The target is an ANTAR domain-containing protein from Aurantimonas, possibly one domain of it: MDQIQTQALEAVARASAAGSLLIVRQTAARIATANGISSEEHIDELARIIIGEGGRLGVAMEPGLREAIERLKSEGGGSSVAL

The starting design is an antibody Fv: VH: EVQLLQSGAELVRPGALVKLSCKASGFSITKLTIHWVKQRPEQGLEWFGWIIPLVNISIYDPKFQGKASITADTSSNTAYLQLSSLTSEDTAVYYCAGIVLGRGDSNYWGQGTSVTVSS VL: DVLMTQTPLSLPVSLGDQASISCRSSQSLQQPNGINLLEWYLQKPGQSPKLLIYKASNRVSGVPDRFSGSGSGTDFTLKISRVEAEDLGVYYCFQKRHEPYTFGGGTKLEIK

Modelled complex:
């Protein structure tokens, strides 16, 4: 399991253990930033990995689209990357 | 049925080190999270850390960083708590509690291990 | 750390009374989906703690329906509609929203 998949599993396992809601795109973006990934395509792929692990470990998940949109707006006009 | 069996009482001197065990049966420890909770005599409960054996991640209350070491051995289906540099403040009952991953309603407690630090 | 304040510290009752225990947190325990990560435990003398309520209001299977949890955000309540002898002990609230996880100070339910 590569570093990105390991980090995804770790995030999902922590959410499962805590019984907490996992916000998929926020989690994907955090892991992507930590690994220098800014490509929307790669972030979407990471989100799919997180969803798969979340299903396996019984985690409540939310897509996080509203929060992702709000974050993009708060970052101003410097970057117009869609998540 | 998940059961957590903790190791026996410890009577130790200040400055010593003790390692407590929490053996799971009925489930693989990799399907659990194991929390550790301290209760000093006639006092309340204090959470101080957990381990997620599936991913081998231990998380600590910062106040217990350096005092406590939480590990798991999946081959023996056992979680461990090591306490170092013991003082009278460490005299307490120590509980392990297991929660099935993905099931917040599944909460299993060990019987507790009494640690007495005697000067 | 999230401070969990329970009141009262001691709650003397007669059997059959209603009991009410308050737990207040210094930060919101509510997630974006509306779920509050707040638990209630009972510890009887000489025993390990036992989970009664999870996610603020859900009873664990086997817990009598005279126990009810309510509240949201920072204010939570455990109610026992008719106290029985088996209900005596110390009650703790516990938050799992913010690391490190923290217990309230406890409420001792005891006979007058």
């Amino acid at each position: 399991m590569d570093q990105i998949q390991t980090q995804a599993l770790e995030a999902v396992a922590r959410a499962s253990a805590a019984g907490s809601l996992l916000i998929v795109r926020q989690t994907a973006a955090r892991i992507a930033t930590a690994n220098g990934i800014s490509s929307e395509e790669h972030i979407d792929e990471l989100a799919r990995i997180i969803i798969g692990e979340g299903g396996r470990l019984g985690v409540a998940m939310e897509p996080g689209l509203r929060e992702a949109i709000e974050r993009l707006k708060s970052e101003g006009g410097g970057s117009s990357v869609a998540l | 049925e998940v059961q957590l069996l903790q190791s026996g009482a410890e009577l130790v001197r200040p400055g010593a080190l003790v390692k407590l065990s929490c053996k799971a049966s009925g489930f693989s420890i990799t399907k659990l999270t194991i929390h550790w909770v301290k209760q000093r005599p006639e006092q309340g409960l204090e959470w101080f850390g957990w381990i997620i054996p599936l991913v081998n991640i231990s998380i600590y209350d910062p106040k217990f960083q350096g005092k406590a070491s939480i590990t798991a051995d999946t081959s023996s289906n056992t979680a461990y708590l090591q306490l170092s540099s013991l003082t009278s403040e460490d005299t307490a009952v120590y509980y392990c509690a297991g929660i099935v991953l993905g099931r917040g309603d599944s909460n299993y407690w060990g019987q507790g291990t009494s640690v007495t630090v005697s000067s | 750390d999230v401070l969990m304040t329970q009141t009262p510290l001691s709650l003397p009752v007669s059997l059959g009374d209603q009991a009410s225990i308050s737990c207040r947190s210094s930060q919101s325990l509510q997630q974006p989906n509306g779920i509050n990560l707040l638990e209630w435990y009972l510890q009887k003398p000489g025993q390990s703690p036992k989970l009664l309520i999870y996610k603020a209001s859900n009873r664990v299977s086997g817990v009598p329906d005279r126990f009810s949890g309510s509240g949201s955000g920072t204010d939570f309540t455990l109610k026992i509609s008719r106290v029985e002898a088996e209900d005596l002990g110390v009650y703790y609230c516990f938050q799992k929203r913010h690391e490190p996880y923290t217990f309230g100070g406890g409420t001792k339910l005891e006979i007058k």

The site on the target comprises helical residues L9, E10, A13, R14, S16, A17, A18, R56 and L57, together with loop residues G19, S20, L21, I23 and G58. Small and aliphatic side chains make up much of it, with charged ones among them.

All structures and binding effects here are model predictions, so experiments could tell a different story. Numbering is sequential along each chain. Each design is compared with the parent, the best design up to that point.

## Design 1

Heavy-chain L101Y + G102S with light-chain K96I is predicted to impair binding. In the parent, heavy-chain L101 rests on target S16 and A17, the G102 backbone hydrogen-bonds to S16, and light-chain K96 lies against target A18. Larger CDR-H3 side chains may crowd this stretch of helix, but the variant has no reliable placement from which to check.

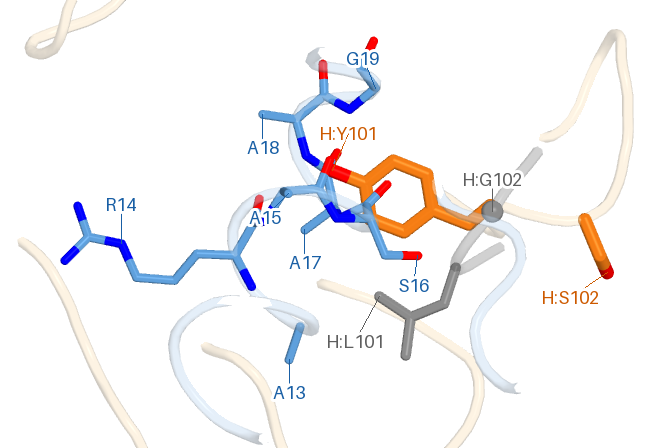
Heavy-chain L101Y + G102S overlaid on the parent pose near target S16 and A17, with old side chains gray, new ones orange and target residues blue. In every panel, a dashed line is a polar contact in that particular model; some don't hold up in repeat predictions, and the text doesn't count them.

## Design 2

Heavy-chain V55P + I57Y with light-chain Q31K is expected to reduce affinity. Heavy-chain V55 covers target L9, E10 and A13, with I57 also meeting E10, while light-chain Q31 hydrogen-bonds to the target L21 backbone. Proline restricts the loop and lysine cannot accept a hydrogen bond. Either could matter, though the new contacts remain unresolved.

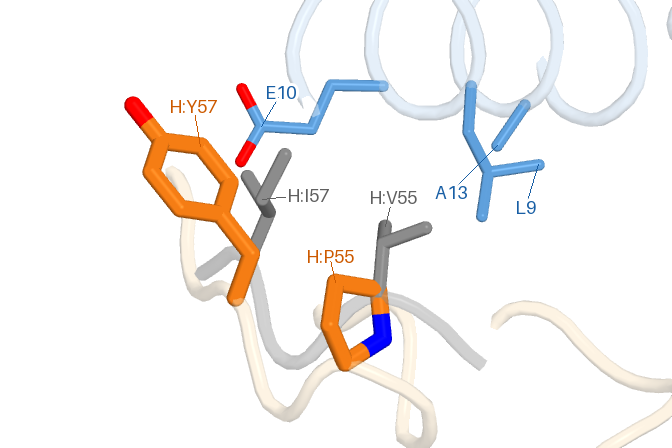
Heavy-chain V55P + I57Y superimposed on the parent pose beside target L9, E10 and A13.

## Design 3

Combining heavy-chain L54F with light-chain L37I + Y101F is predicted to impair binding. In the parent, heavy-chain L54 meets target L57, light-chain L37 meets target S20, and light-chain Y101 only grazes target A18. The mutations are fairly conservative, yet the complex becomes uncertain, and the contacts do not explain why.

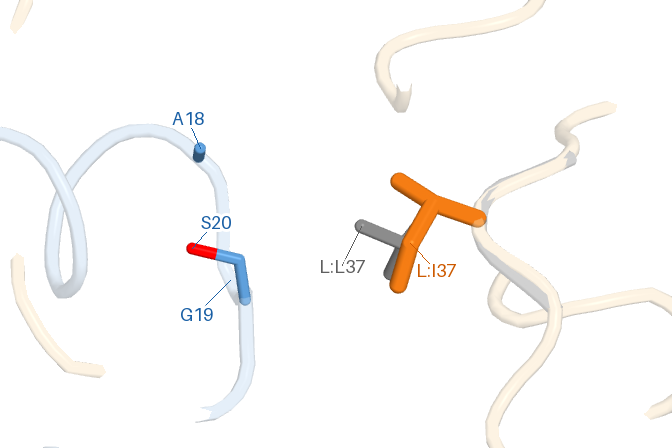
Light-chain L37I placed on the parent pose near target A18, G19 and S20.

## Design 4

With heavy-chain L101F + G102R and light-chain Y101S, affinity is expected to fall. Bulky side chains replace the CDR-H3 pair that sits at target S16 and A17, and the light chain loses a ring near target A18. Glycine permits backbone angles that arginine disfavors, so its hydrogen bond may suffer. No dependable pose confirms this.

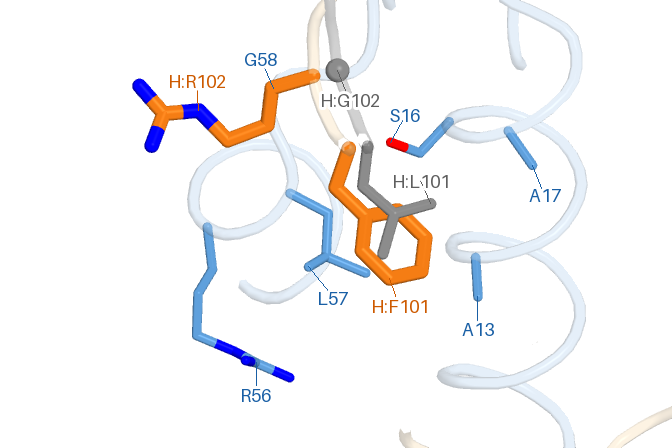
Heavy-chain L101F + G102R overlaid on the parent pose near target S16, A17 and L57.

## Design 5

Light-chain K96N + E99R is predicted to impair binding. The parent's E99 forms a salt bridge with target R14, and its K96 lies against target A18. The variant cannot be placed with confidence. Losing the salt bridge is a plausible cause, as is asparagine's shorter reach.

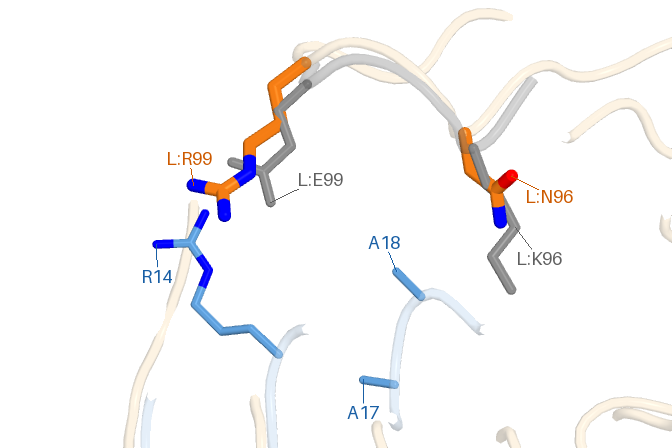
Light-chain K96N + E99R superimposed on the parent pose beside target R14, A17 and A18.

## Design 6

Heavy-chain I52V + V55L + I57A is expected to reduce affinity. Together, the original residues cover the target helix at L9, E10, A13, R14 and A17. The replacements are all still aliphatic, but two are smaller and one is larger. Their binding mode is unclear, which suggests that shape matters here as well as hydrophobicity.

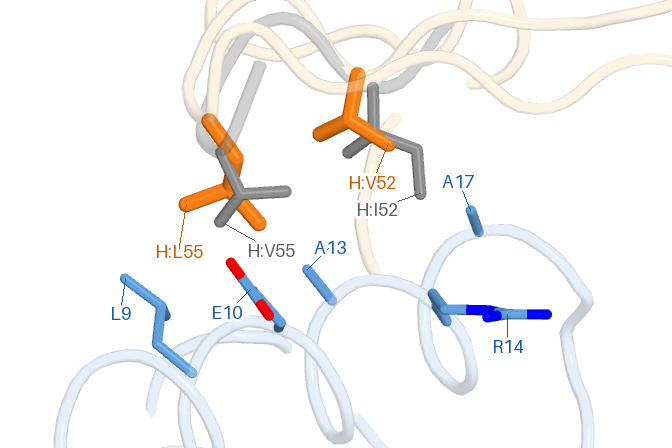
Heavy-chain I52V + V55L placed on the parent pose along target L9, E10, A13, R14 and A17.

## Design 7

The heavy-chain combination I52L + V55F + L101R is predicted to impair binding. In the parent, I52 and L101 both touch target A17, and V55 sits over target L9, E10 and A13. Altered branching and a large ring could spoil the fit to this helix, but with no settled pose the cause stays open.

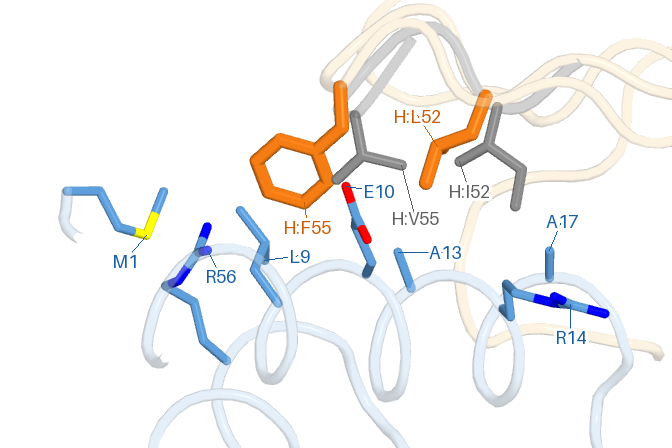
Heavy-chain I52L + V55F overlaid on the parent pose near target L9, E10, A13 and A17.

## Design 8

For heavy-chain L54M + G102T, the prediction is reduced affinity. Methionine replaces the leucine touching target L57, and threonine replaces the glycine whose backbone bonds to target S16. A β-branched residue may restrict CDR-H3, although the modelled arrangement is too uncertain to separate the two effects.

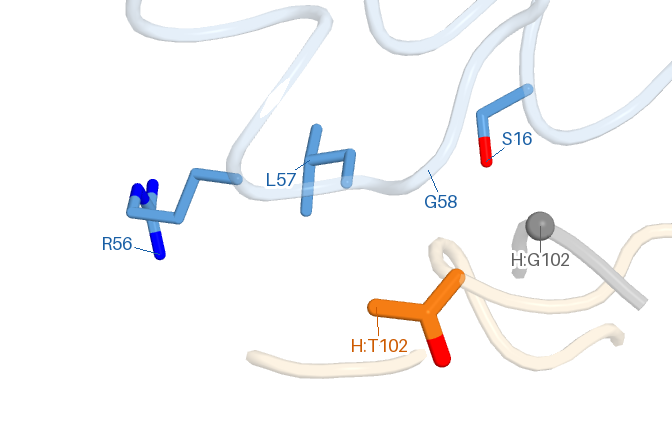
Heavy-chain G102T with target S16, R56, L57 and G58.

## Design 9

Light-chain Q31E + R97M + Y101F is predicted to impair binding. The parent's Q31 lies on target S20 and L21 and hydrogen-bonds to the L21 backbone. Its R97 has no consistent target contact, and Y101 just brushes target A18. No clear pose emerges, and these contacts do not single out a cause.

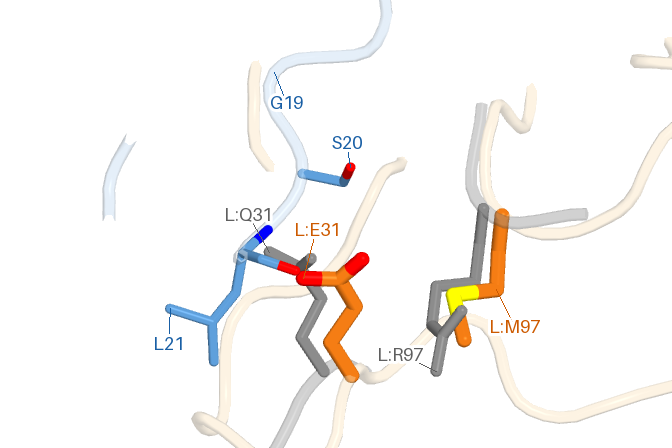
Light-chain Q31E + R97M superimposed on the parent pose near target G19, S20 and L21.

## Design 10

Affinity is expected to drop with heavy-chain L54R + V55Y + G102P. The parent uses these positions to reach target L57, the L9 to A13 stretch, and S16, respectively. Arginine could be repelled by target R56, tyrosine may be too large, and proline has no backbone NH. All of this is inference, as the variant's position is poorly defined.

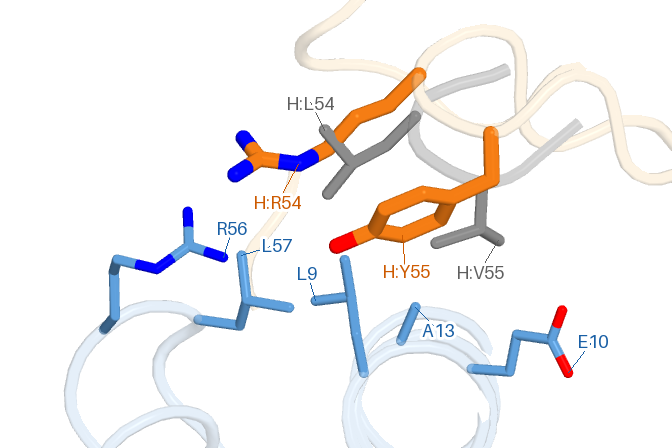
Heavy-chain L54R + V55Y placed on the parent pose near target L9, A13, R56 and L57.

## Design 11

Heavy-chain I52L with light-chain N33A + L37G is predicted to impair binding. Light-chain N33 and L37 lie against target L21 and S20, so trimming them probably removes support for that loop. Heavy-chain I52, over target A13, R14 and A17, changes shape too. The resulting contacts cannot be established, and the starting design remains the parent.

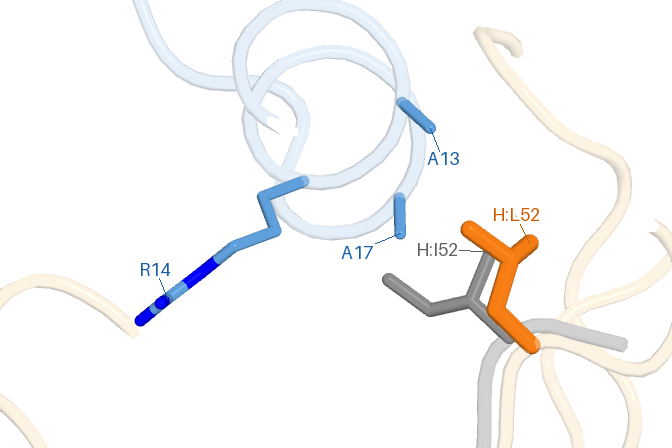
Heavy-chain I52L overlaid on the parent pose beside target A13, R14 and A17.

## Design 12

Heavy-chain L101R with light-chain Q31E + P32V is predicted to improve binding greatly. Light-chain V32 reaches target I23, whereas proline touched L21. Light-chain E31 keeps the S20 contact and the hydrogen bond to the target L21 backbone. Heavy-chain R101 rests on target L57, where leucine had met S16 and A17.

CDR-H2 adjusts as well. Heavy-chain W50 trades target A18 for A13 and R14, V55 gains target L57, and I52 loses target R14 and A17.

L101R and Q31E each appeared in an earlier, lower-ranked combination, so the new aliphatic pairing of V32 with target I23 is an appealing explanation, though no design isolates it. All three mutations carry forward.

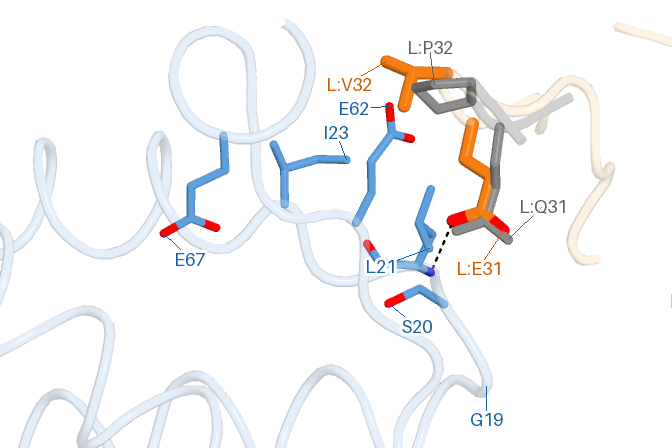
Light-chain Q31E + P32V with target G19, S20, L21 and I23.

## Design 13

Heavy-chain K31R + R101L with light-chain E31Q is expected to reduce affinity. The antibody shifts on the target. Light-chain Q31 bonds to target E53 instead of the L21 backbone, and heavy-chain L101 moves from target L57 to G58 and M61. Heavy-chain T33, W50 and V55 lose target A17, A13 and L57, respectively, while heavy-chain position 31 makes no lasting contact in either form. Glutamate, a good acceptor for a backbone NH, may help hold the parent's pose.

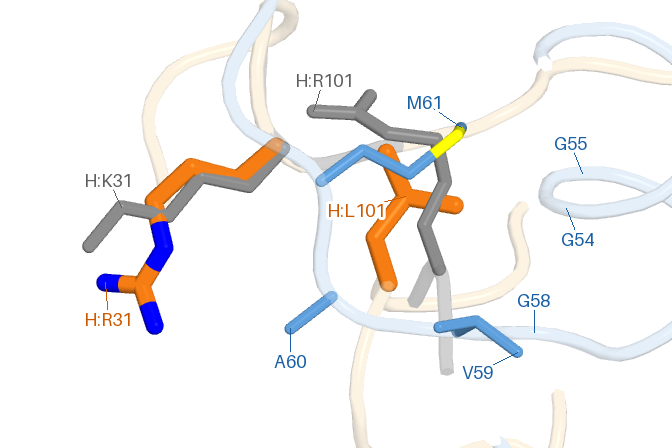
Heavy-chain K31R + R101L, with the old binder overlaid on the new pose, near target G58, V59, A60 and M61.

## Design 14

Heavy-chain L54E + I59R is predicted to improve binding. In this parent, L54 only skims target R56 and L57, whereas E54 forms a salt bridge with R56. R59 lies against target R14 as isoleucine did, but brings like charges close together. The salt bridge is the likelier source of the gain, although the mutations are not tested separately. Both enter the parent.

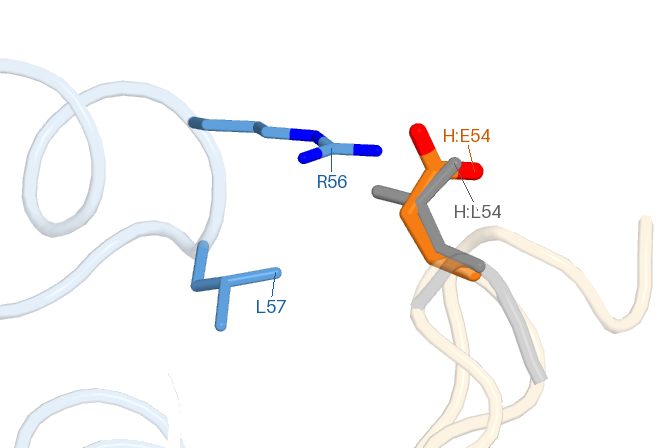
Heavy-chain L54E beside target R56 and L57.

## Design 15

Heavy-chain E54Y + V55Y + R59Q is expected to reduce affinity sharply. It removes the charge that pairs with target R56 and puts a large ring where V55 fits against target L9 and L57. Glutamine should relieve any repulsion from target R14, but that is evidently not enough, and the complex no longer has a well-defined pose.

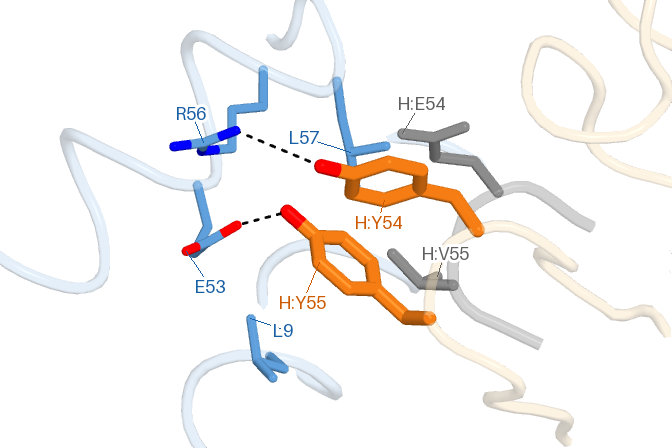
Heavy-chain E54Y + V55Y with target L9, E53, R56 and L57.

## Design 16

Heavy-chain I57A with light-chain N33D + Y101R is predicted to impair binding severely. Heavy-chain I57 now spans target L9, E10 and A13, more than alanine is likely to cover. Light-chain N33 touches target L21, and Y101 both rests on target A18 and hydrogen-bonds to its backbone. New charges beside these nonpolar residues may be costly, though the variant's own contacts are uncertain.

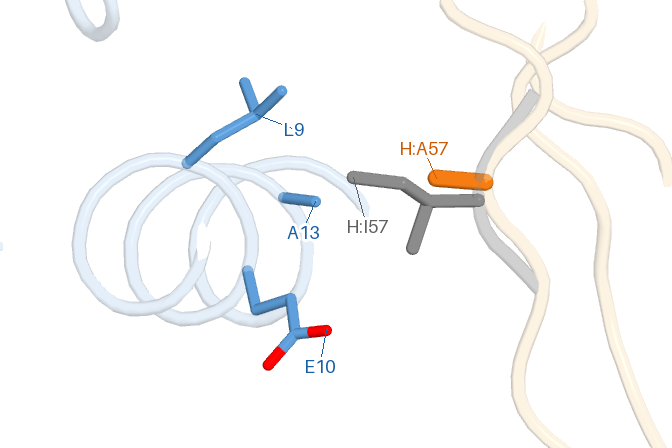
Heavy-chain I57A placed on the parent pose near target L9, E10 and A13.

## Design 17

Heavy-chain R101L + S106K with light-chain Y101F is expected to enhance affinity. Heavy-chain L101 keeps the target L57 contact, now leucine against leucine, and E54 also gains contact with L57. Light-chain F101 stays on target A18 without the hydrogen bond. Heavy-chain position 106 has no persistent contact before or after.

Better nonpolar packing may explain the gain, but R101L and Y101F both appeared in lower-ranked designs, so their value seems to depend on context. All three mutations are kept.

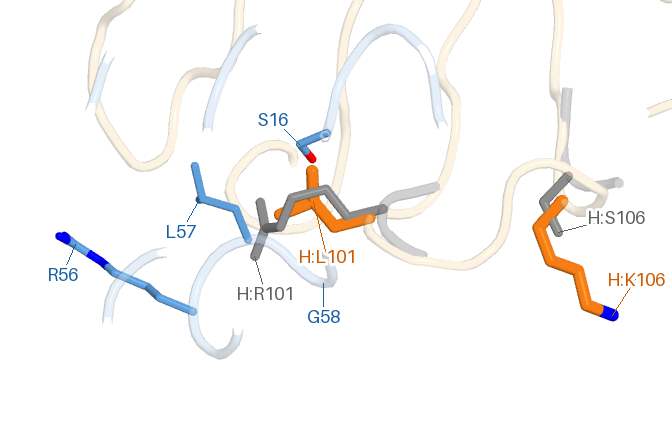
Heavy-chain R101L + S106K near target S16, R56, L57 and G58.

## Design 18

With heavy-chain E54L + R59I and light-chain N36S, affinity is expected to fall steeply. The heavy-chain mutations undo design 14, removing the salt bridge to target R56 and restoring isoleucine beside target R14. Light-chain N36 has no regular target contact. The variant cannot be reliably positioned, which is consistent with an important salt bridge but does not isolate it.

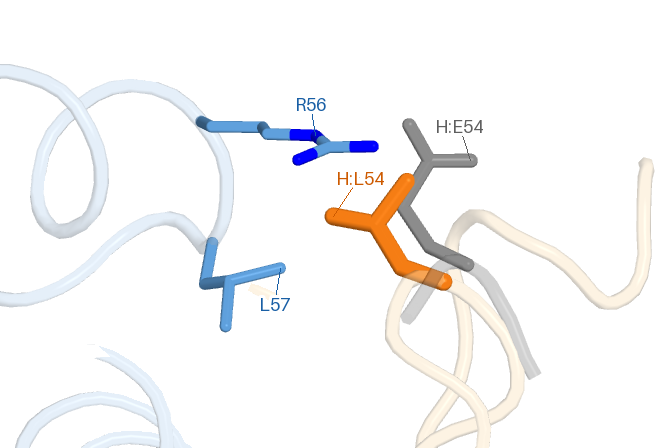
Heavy-chain E54L overlaid on the parent pose beside target R56 and L57.

## The final design and what the target favors

Design 17 is the best overall: VH: EVQLLQSGAELVRPGALVKLSCKASGFSITKLTIHWVKQRPEQGLEWFGWIIPEVNISRYDPKFQGKASITADTSSNTAYLQLSSLTSEDTAVYYCAGIVLGRGDKNYWGQGTSVTVSS VL: DVLMTQTPLSLPVSLGDQASISCRSSQSLQEVNGINLLEWYLQKPGQSPKLLIYKASNRVSGVPDRFSGSGSGTDFTLKISRVEAEDLGVYYCFQKRHEPFTFGGGTKLEIK

It differs from the start by heavy-chain L54E + I59R + S106K and light-chain Q31E + P32V + Y101F. Its modelled interface is confident, and it is predicted to bind far better than the starting design.

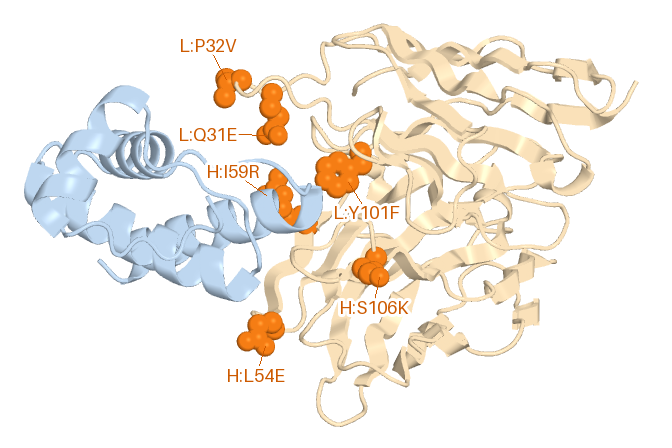
The whole final complex, with the target pale blue, the binder pale orange and side chains that differ from the start as orange spheres.

On the heavy chain, the predictions favor close nonpolar cover of the target helix from L9 to A17, supplied by T33, W50, I52, V55 and I57. They favor an acidic residue at position 54 to pair with target R56, with V55 and L101 against target L57. Arginine also serves at position 101, and R59 is tolerated beside target R14 despite its charge.

On the light chain, they favor a hydrogen-bond acceptor such as E31 for the target L21 backbone and a small aliphatic residue such as V32 for target I23. N33 and L37 support target L21 and S20, while K96 and an aromatic ring at position 101 cover target A18.

Changes to avoid are aromatic rings at heavy-chain 54, 55 or 101, replacing heavy-chain G102, reshaping heavy-chain I52 or I57, trimming light-chain N33 and L37, and giving up the salt bridge to target R56. Each was tried only alongside other mutations, so these cautions rest on predictions for whole combinations.